Redesigning a minibinder for a putative restriction endonuclease domain

The target is a putative restriction endonuclease domain-containing protein from Bacillota.

Target sequence: MIMTVVNPHIKFTYEDYCLMPEDRRYELIGGEFFMVPSPSVIHQRVAANLEAILRQFVIEKNCGEVLDAPLDVVLSSQDVVQPDIMYISRERSHIVTDINIQGAPDLVVEILSPSTAERDRTIKKKLYARHGVRELWLVNPGAQVVEVYSLEKGEEKTPLLYARSERRRLVSPLLTGLSVNLDEVF

Starting binder sequence: SKKKFTKEEKKEFQDFFDLLKKLYKATPSAESVEEVDYLLFVFFVLKLAVMKSFEKSGVKDEKLEKKFQDGLDETEKLQEEKKAKLQQ

Here is the predicted structure of the unmutated complex.
């Protein structure tokens, strides 16, 4: 795994990203390549549970669609990410193409791992805010906590925090009416 | 066996060459061993992609293969020399 290089002189593009071998996953953030490690079983279990809940809600409300990784989300010529789960409203449905997402999903969900947590909390949060993602969830399987950030007015530093141990249900400012029992996620 | 590259394959090899040139041109301005190691990482990923694409194509084009081999060797040499200078 390559450590992040602060402000490298070279910037890579989506065209460069498309040349990378398919046997590894990469993201391109600020023109810099990052290798995406294989997720753990707990990561995948949490992702599957949460995606099922989100998909059911979105289908019932007929308000958009829920998609998951691997799938390229092209935010700019120098920013290509693969969020673990995403929701795209009907209003933004035009960003969905046959092969990728060309623009910012309304909701992005990142399931944290020890190796990616700092990048997700810092660089990627700023990236999502800059490109118009409306809400970001950072899901920590180890701590069994979800941080919900509203990004409507730029980067939000203080999330709504939902811990499984507190036994209250997660609500989304974006997805009005959604109520998630964290016992069903973790 | 296939005797000619497709239009798509020709585009891909041109894109590979453009990326290789980009790496070559960026190397002199690297300011740290870490930056050169990052460039070497991207370089070796590109080298692997080029080799896989020649294999997948099934086309034997000795002129193009030599062009890439020369470019890859020259770029790697430049990056290793730059790294050595920065380590002094």
């Amino acid at each position: 795994m390559i450590m992040t290089v602060v402000n490298p002189h070279i910037k890579f593009t989506y065209e460069d990203y498309c040349l990378m071998p398919e046997d590894r996953r990469y993201e391109l953030i600020g023109g810099e390549f990052f290798m995406v490690p294989s997720p753990s079983v707990i990561h995948q279990r949490v992702a599957a549970n949460l995606e099922a809940i989100l998909r059911q809600f979105v289908i019932e409300k007929n308000c958009g669609e829920v998609l998951d990784a691997p799938l390229d989300v092209v935010l700019s010529s120098q920013d290509v990410v693969q969020p673990d789960i995403m929701y795209i409203s009907r209003e933004r449905s035009h960003i969905v193409t046959d092969i990728n997402i060309q623009g910012a999903p309304d909701l992005v969900v990142e399931i944290l791992s020890p190796s990616t947590a700092e990048r997700d909390r810092t660089i990627k949060k700023k990236l999502y805010a800059r490109h118009g993602v409306r809400e970001l969830w950072l899901v920590n399987p180890g701590a069994q906590v979800v941080e919900v950030y509203s990004l409507e007015k730029g980067e939000e530093k203080t999330p709504l925090l939902y811990a499984r141990s507190e036994r209250r249900r997660l609500v989304s400012p974006l997805l009005t009416g959604l109520s998630v029992n964290l016992d069903e996620v973790f | 066996s296939k005797k000619k590259f497709t239009k798509e394959e020709k585009k891909e090899f041109q894109d590979f060459f453009d990326l290789l040139k980009k790496l070559y041109k960026a190397t002199p301005s690297a300011e740290s061993v870490e930056e050169v190691d990052y460039l070497l990482f991207v370089f070796f990923v590109l080298k692997l992609a080029v080799m896989k694409s020649f294999e997948k194509s099934g086309v034997k084009d000795e002129k193009l293969e030599k062009k890439f081999q020369d470019g890859l060797d020259e770029t790697e040499k430049l990056q290793e020399e730059k790294k050595a200078k920065l380590q002094q």

Every structure and outcome described here is a model's prediction, and none is an experimental measurement.

Round 1. Is predicted binding to the target preserved in the binder's E31I variant?

Result: No, it is reduced. In the parent, meaning the best design so far, binder E31 sits in a loop and rests against target H9. Isoleucine finds no lasting partner, and the binder shifts, bringing its F41 against target M20 and its L48 and A49 against target F12. These new contacts apparently do not make up for the disturbance. The starting design remains the parent.

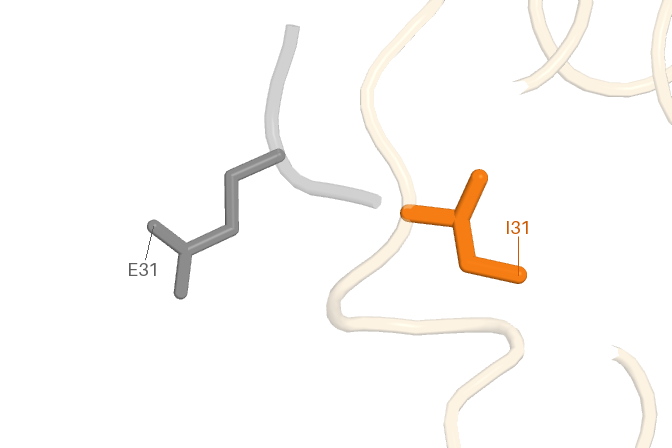
E31I, with the old binder laid onto the new pose, the old side chain gray and the new one orange; target residues, blue in other close-ups, are too distant to be drawn. In every panel, a dashed line is a polar contact in that particular model; only those that persist from model to model count as bonds in the text.

Round 2. Will the target be bound less tightly in the model after K52Q?

Result: No, more tightly. On the binder's second helix, K52 forms a salt bridge with target D23, and glutamine replaces it with a hydrogen bond to the same residue. A neutral side chain may sit more comfortably near the positive target R24, though the contacts alone do not explain the gain. K52Q is carried forward.

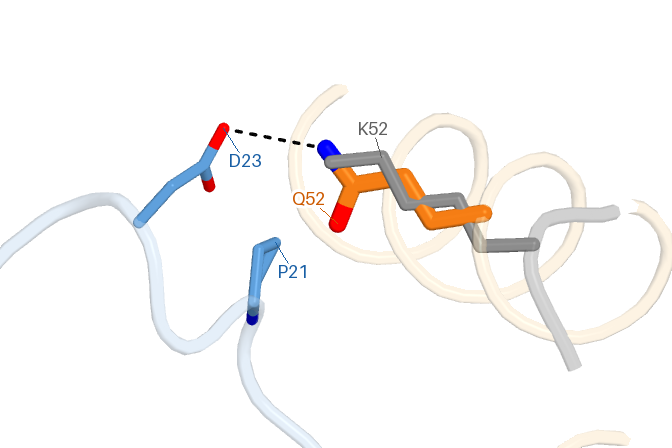
K52Q with target P21 and D23.

Round 3. Does the E35Q variant still hold onto the target as well as the parent?

Result: No, it is predicted to hold on less well. Binder E35, on the second helix, lies against target P8 and hydrogen bonds to both the backbone and side chain of target H9. Glutamine only grazes target V6 and N7. Binder S29 now meets target H9, but binder E31 loses that contact and binder Y38 leaves target P8. The carboxylate seems to hold this target loop in a way the amide cannot, and E35 stays.

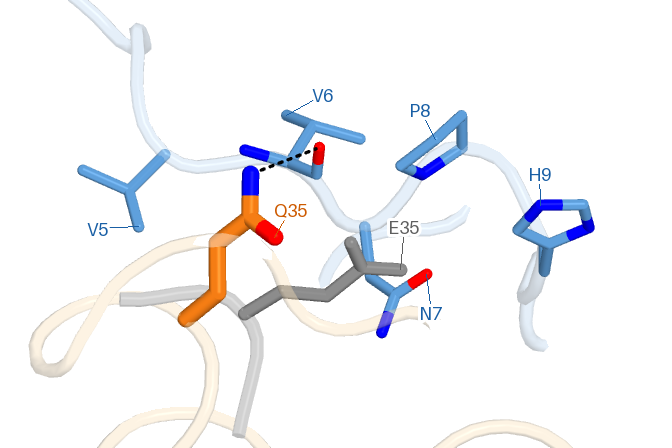
E35Q with target V5, V6, N7, P8 and H9.

Round 4. Evaluate Y38F: better binder, worse binder, or equivalent?

Result: A far worse binder, by prediction. Binder Y38 reaches from the second helix to target M3, P8, F12 and E32, and hydrogen bonds to the backbone of target F33. Phenylalanine lacks only the hydroxyl, yet the variant cannot be placed reliably on the target. This suggests that an aromatic ring here depends on that hydrogen bond to seat it. The change is dropped.

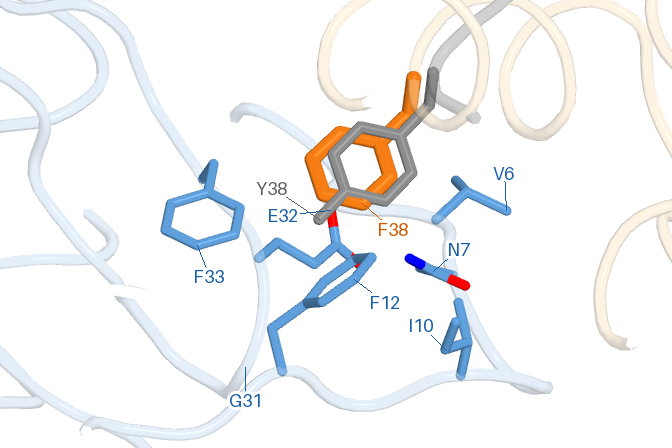
Y38F with target residues including F12, E32 and F33.

Round 5. Suppose V42L and A49V were introduced into the binder together. What would happen to its binding?

Result: It would be expected to weaken greatly. Both positions lie on the second helix, V42 against target F12 and F33, and A49 against target P21. With both enlarged, no convincing arrangement of the complex emerges. Crowding is a plausible cause, but either change could be responsible. Neither is kept.

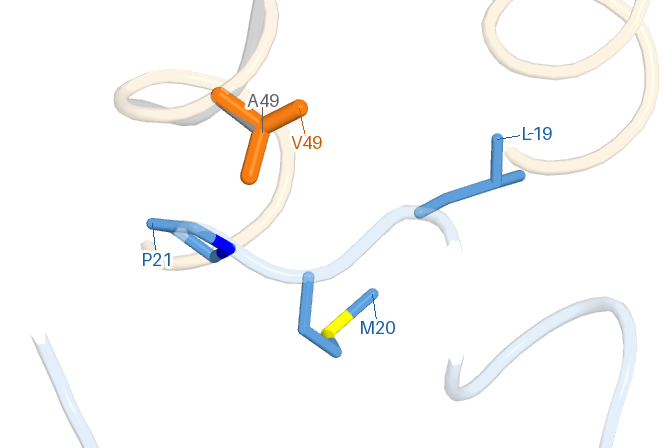
A49V, with the variant laid onto the parent's pose, beside target L19, M20 and P21.

Round 6. Is predicted binding preserved when the binder carries V45E?

Result: Preserved and greatly improved. Binder V45, on the second helix, makes nonpolar contact with target M20, P21 and Y26. Glutamate still lies against P21 and Y26, and adds a salt bridge to target R24 and a hydrogen bond to Y26. Its carbon stem probably does much of valine's job while its charged tip serves polar groups that valine cannot. Binder K22 loses a contact with target F12, at little apparent cost. V45E joins K52Q in the parent.

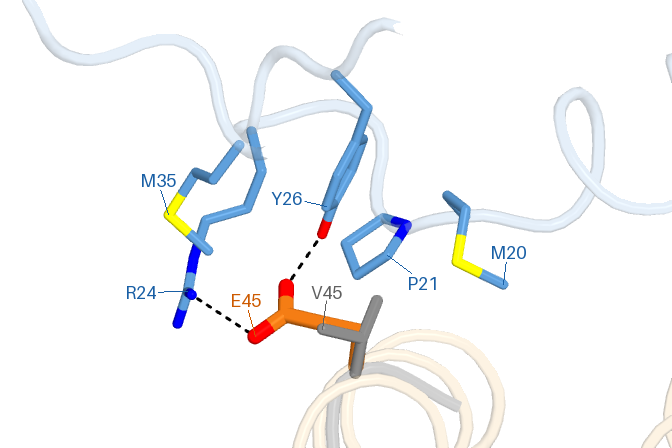
V45E with target M20, P21, R24, Y26 and M35.

Round 7. Will the target be bound less tightly after E34I and V42I?

Result: Yes, far less tightly, according to the model. On the second helix, binder E34 has no consistent target partner, while V42 sits against target F12 and F33. The variant has no dependable binding position. As in round 5, a large loss accompanies a bigger residue at 42, which hints at a tight fit, although neither round isolates that change. The parent stands.

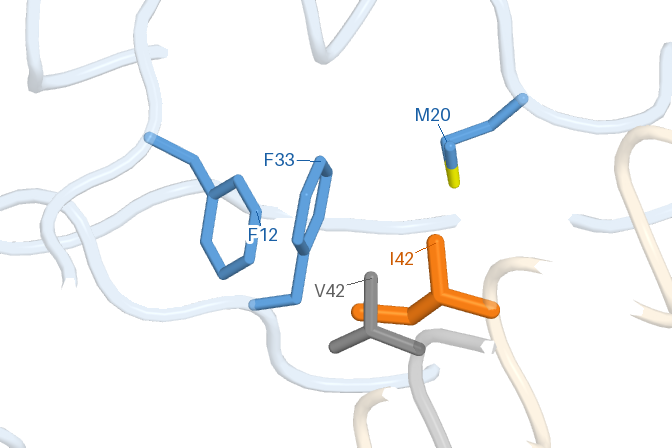
V42I, with the variant laid onto the parent's pose, beside target F12, M20 and F33.

Round 8. Does the F16V variant grip the target as well as before?

Result: Yes, about as well in the prediction. Binder F16, on the first helix, touches target L19, and so does the smaller valine, so this contact seems not to need a ring. Elsewhere, binder E45 gains target M20 and binder F41 loses target M3. The parent keeps F16.

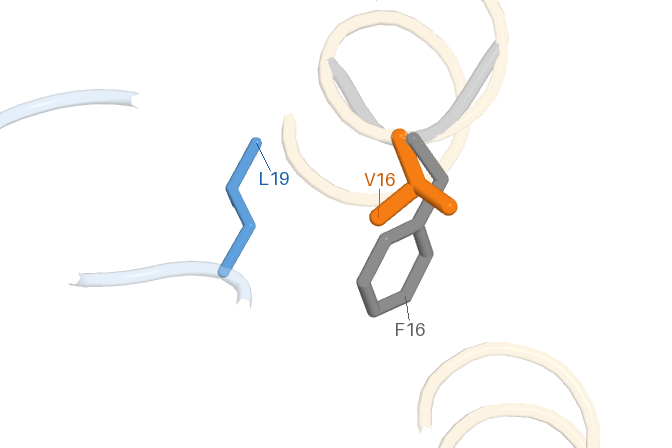
F16V with target L19.

Round 9. Evaluate L48V with Q52M: better binder, worse binder, or equivalent?

Result: Roughly equivalent, as modelled. On the second helix, valine at 48 keeps leucine's contact with target P21. Methionine at 52 gives up the hydrogen bond to target D23 and merely brushes target P21, E22 and D23, while binder E45 settles against target R24. That hydrogen bond appears dispensable, at least in this pairing. Neither change is adopted.

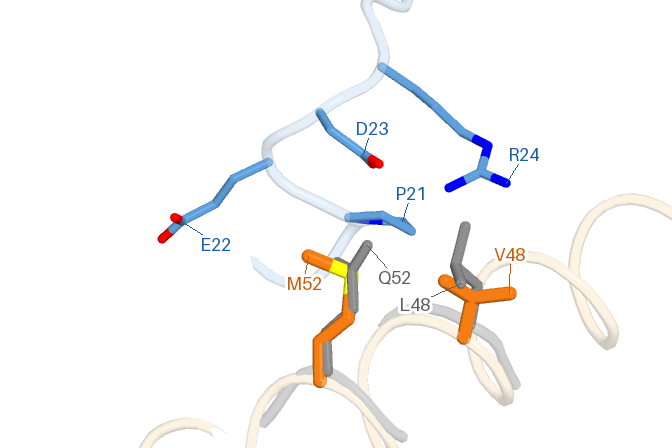
Q52M and L48V with target P21, E22, D23 and R24.

Round 10. Suppose the binder were given F16M. What would happen to its binding?

Result: Little change is predicted. Methionine takes over the first-helix contact with target L19, and binder F41 again loses target M3. A flexible nonpolar chain seems to serve as well as a ring against this leucine. The parent is unchanged.

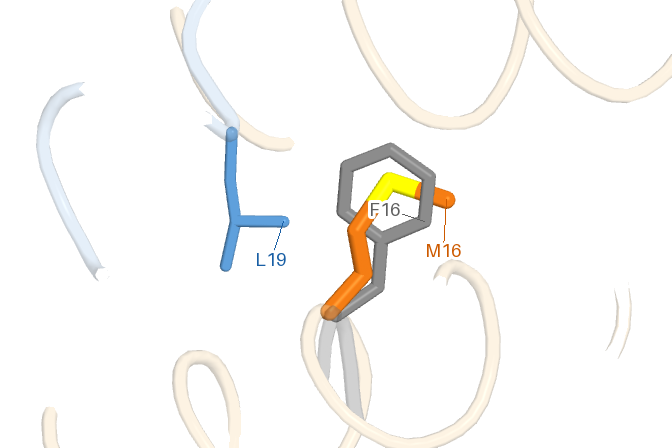
F16M with target L19.

Round 11. Is binding to the target preserved in the A49W variant?

Result: No, predicted binding is reduced. Tryptophan keeps alanine's contact from the second helix to target P21 and also reaches target L19, as does binder L46. However, binder F16 loses target L19, and binder Q52 loses its hydrogen bond to target D23. The large ring may win its own contacts by pushing its neighbours out of place. A49 stays.

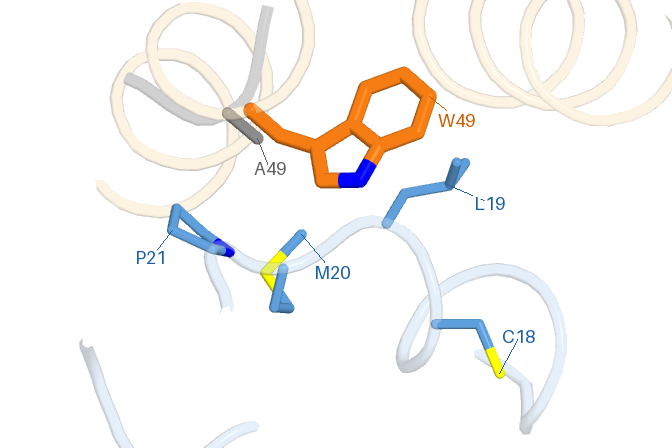
A49W with target C18, L19, M20 and P21.

Round 12. Will the target be held less tightly after A26W and Y38M?

Result: No, about equally tightly in the model. Binder A26, on the first helix, touches target I10. Tryptophan extends this to target K11 and F12 and hydrogen bonds to the backbone of target H9. Methionine at 38 keeps only target E32, giving up P8, F12 and the bond to F33. The backbone of binder S29 gains a bond to target N7, while binder K22 loses target I10 and K11, and binder E31 loses target H9.

The tryptophan may compensate for the missing tyrosine, or methionine may be tolerated better than phenylalanine. The paired changes cannot settle this, and neither is kept.

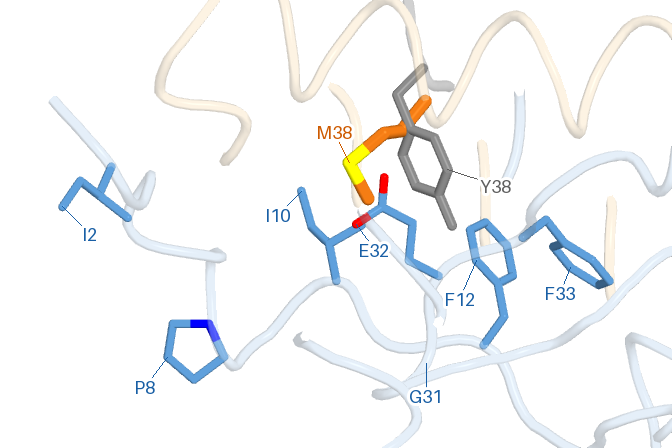
Y38M with target residues including P8, F12, E32 and F33.

Round 13. Does a variant with F41W and L48D still hold onto the target as well as the parent?

Result: Yes, and it is predicted to hold on better. Both changes are on the second helix. Tryptophan at 41 keeps target Y26, F33 and M35 and trades target M3 for F34, so its broad ring lies against the target's strands. Aspartate at 48 gives up leucine's contact with target P21 to rest against target R24, forming a salt bridge alongside that of binder E45. The wider ring, the added charge or both could explain the gain. Both changes enter the parent.

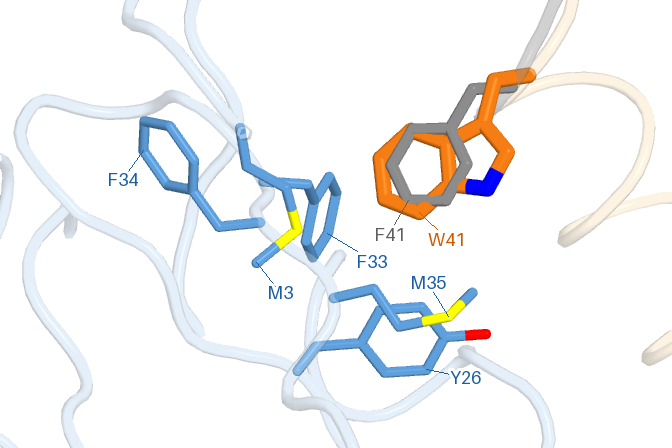
F41W with target M3, Y26, F33, F34 and M35.

Round 14. Evaluate L23F: better binder, worse binder, or equivalent?

Result: About equivalent, by prediction. Leucine and phenylalanine at this first-helix position both meet target F12. Binder L39 picks up target I10 and binder A49 picks up target M20, without evident benefit. Leucine seems to supply enough nonpolar surface already, and it stays.

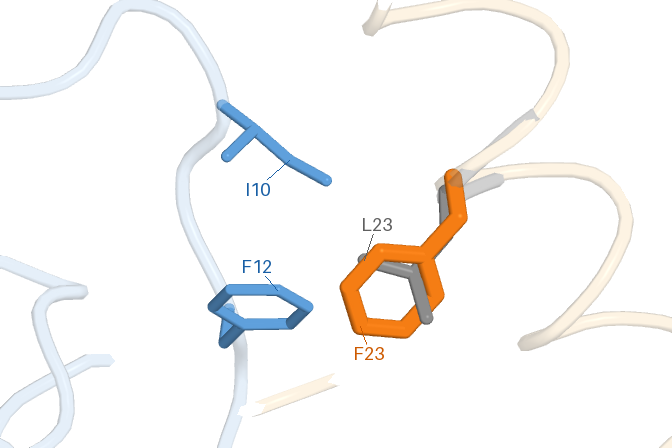
L23F with target I10 and F12.

Round 15. Suppose F16M were introduced into the present parent, which carries W41 and D48. What would happen to its binding?

Result: It would be expected to change very little. Methionine again replaces phenylalanine against target L19, and binder L46 gains a contact with target M20. The tolerance at this first-helix position appears to survive the changes on the other helix. F16 is retained.

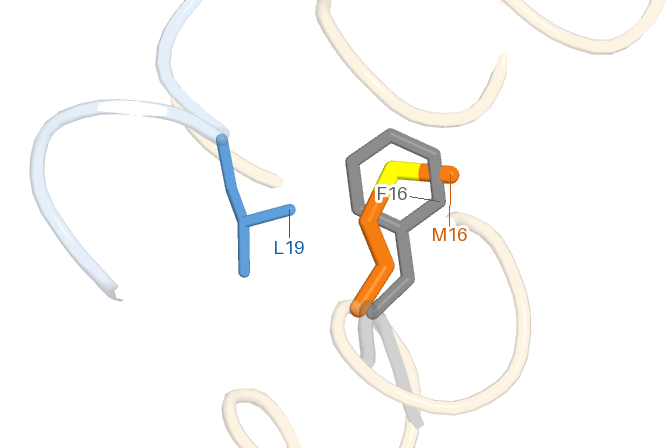
F16M beside target L19.

Round 16. Is predicted binding preserved with E31K and Q52K together?

Result: Yes, essentially preserved. Lysine at loop position 31 still rests on target H9, so a long polar side chain may matter more there than the sign of its charge. Lysine at 52 turns the hydrogen bond with target D23 back into a salt bridge, but sits near the positive target R24. Binder D48 comes near the negative target D23 and no longer lies snugly against R24, while binder E35 loses its bond to the side chain of target H9. Attractions and repulsions may roughly cancel. Neither change is carried forward.

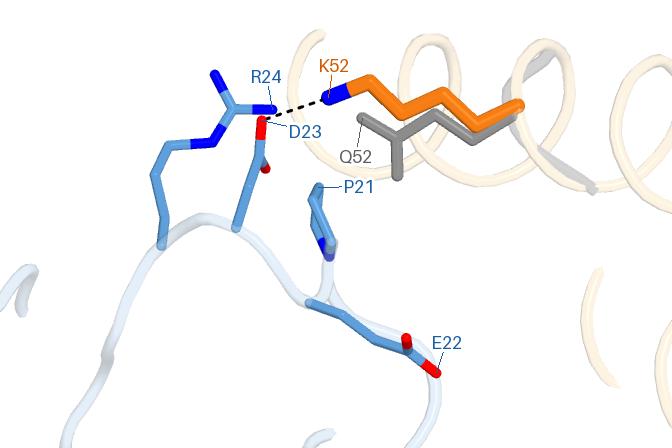
Q52K with target P21, E22, D23 and R24.

The best design overall comes from round 13. It carries F41W, V45E, L48D and Q in place of K52, and is predicted to bind far better than the starting design, with a confidently modelled interface.

Final binder sequence: SKKKFTKEEKKEFQDFFDLLKKLYKATPSAESVEEVDYLLWVFFELKDAVMQSFEKSGVKDEKLEKKFQDGLDETEKLQEEKKAKLQQ

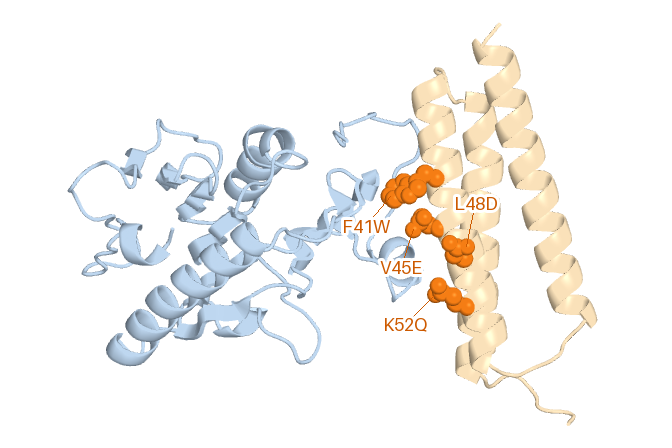
The final complex, with the target pale blue, the binder pale orange and the side chains that differ from the start as orange spheres.

For this target, the predictions favor a nonpolar centre flanked by well-placed acidic side chains. In the centre, binder L19, L23, Y38 and V42 gather around target F12, while W41 covers target Y26 and F33 to M35. On one flank, binder E35 bonds to target H9, where glutamine is a poorer substitute. On the other, glutamate at binder 45 engages target R24 and Y26 and gives the clearest single gain. Tryptophan at 41 and aspartate at 48 help as a pair, and glutamine at 52 is favored over lysine when compared alone.

The predictions also favor keeping tyrosine at binder 38, valine at 42, alanine at 49 and a long polar residue at 31, whereas 16 and 23 accept the other nonpolar side chains tried. They argue against removing just the hydroxyl at 38, neutralizing 35, placing isoleucine at 31 or adding bulk at 49. Extra bulk at 42 looks risky too, although that evidence comes only from paired changes.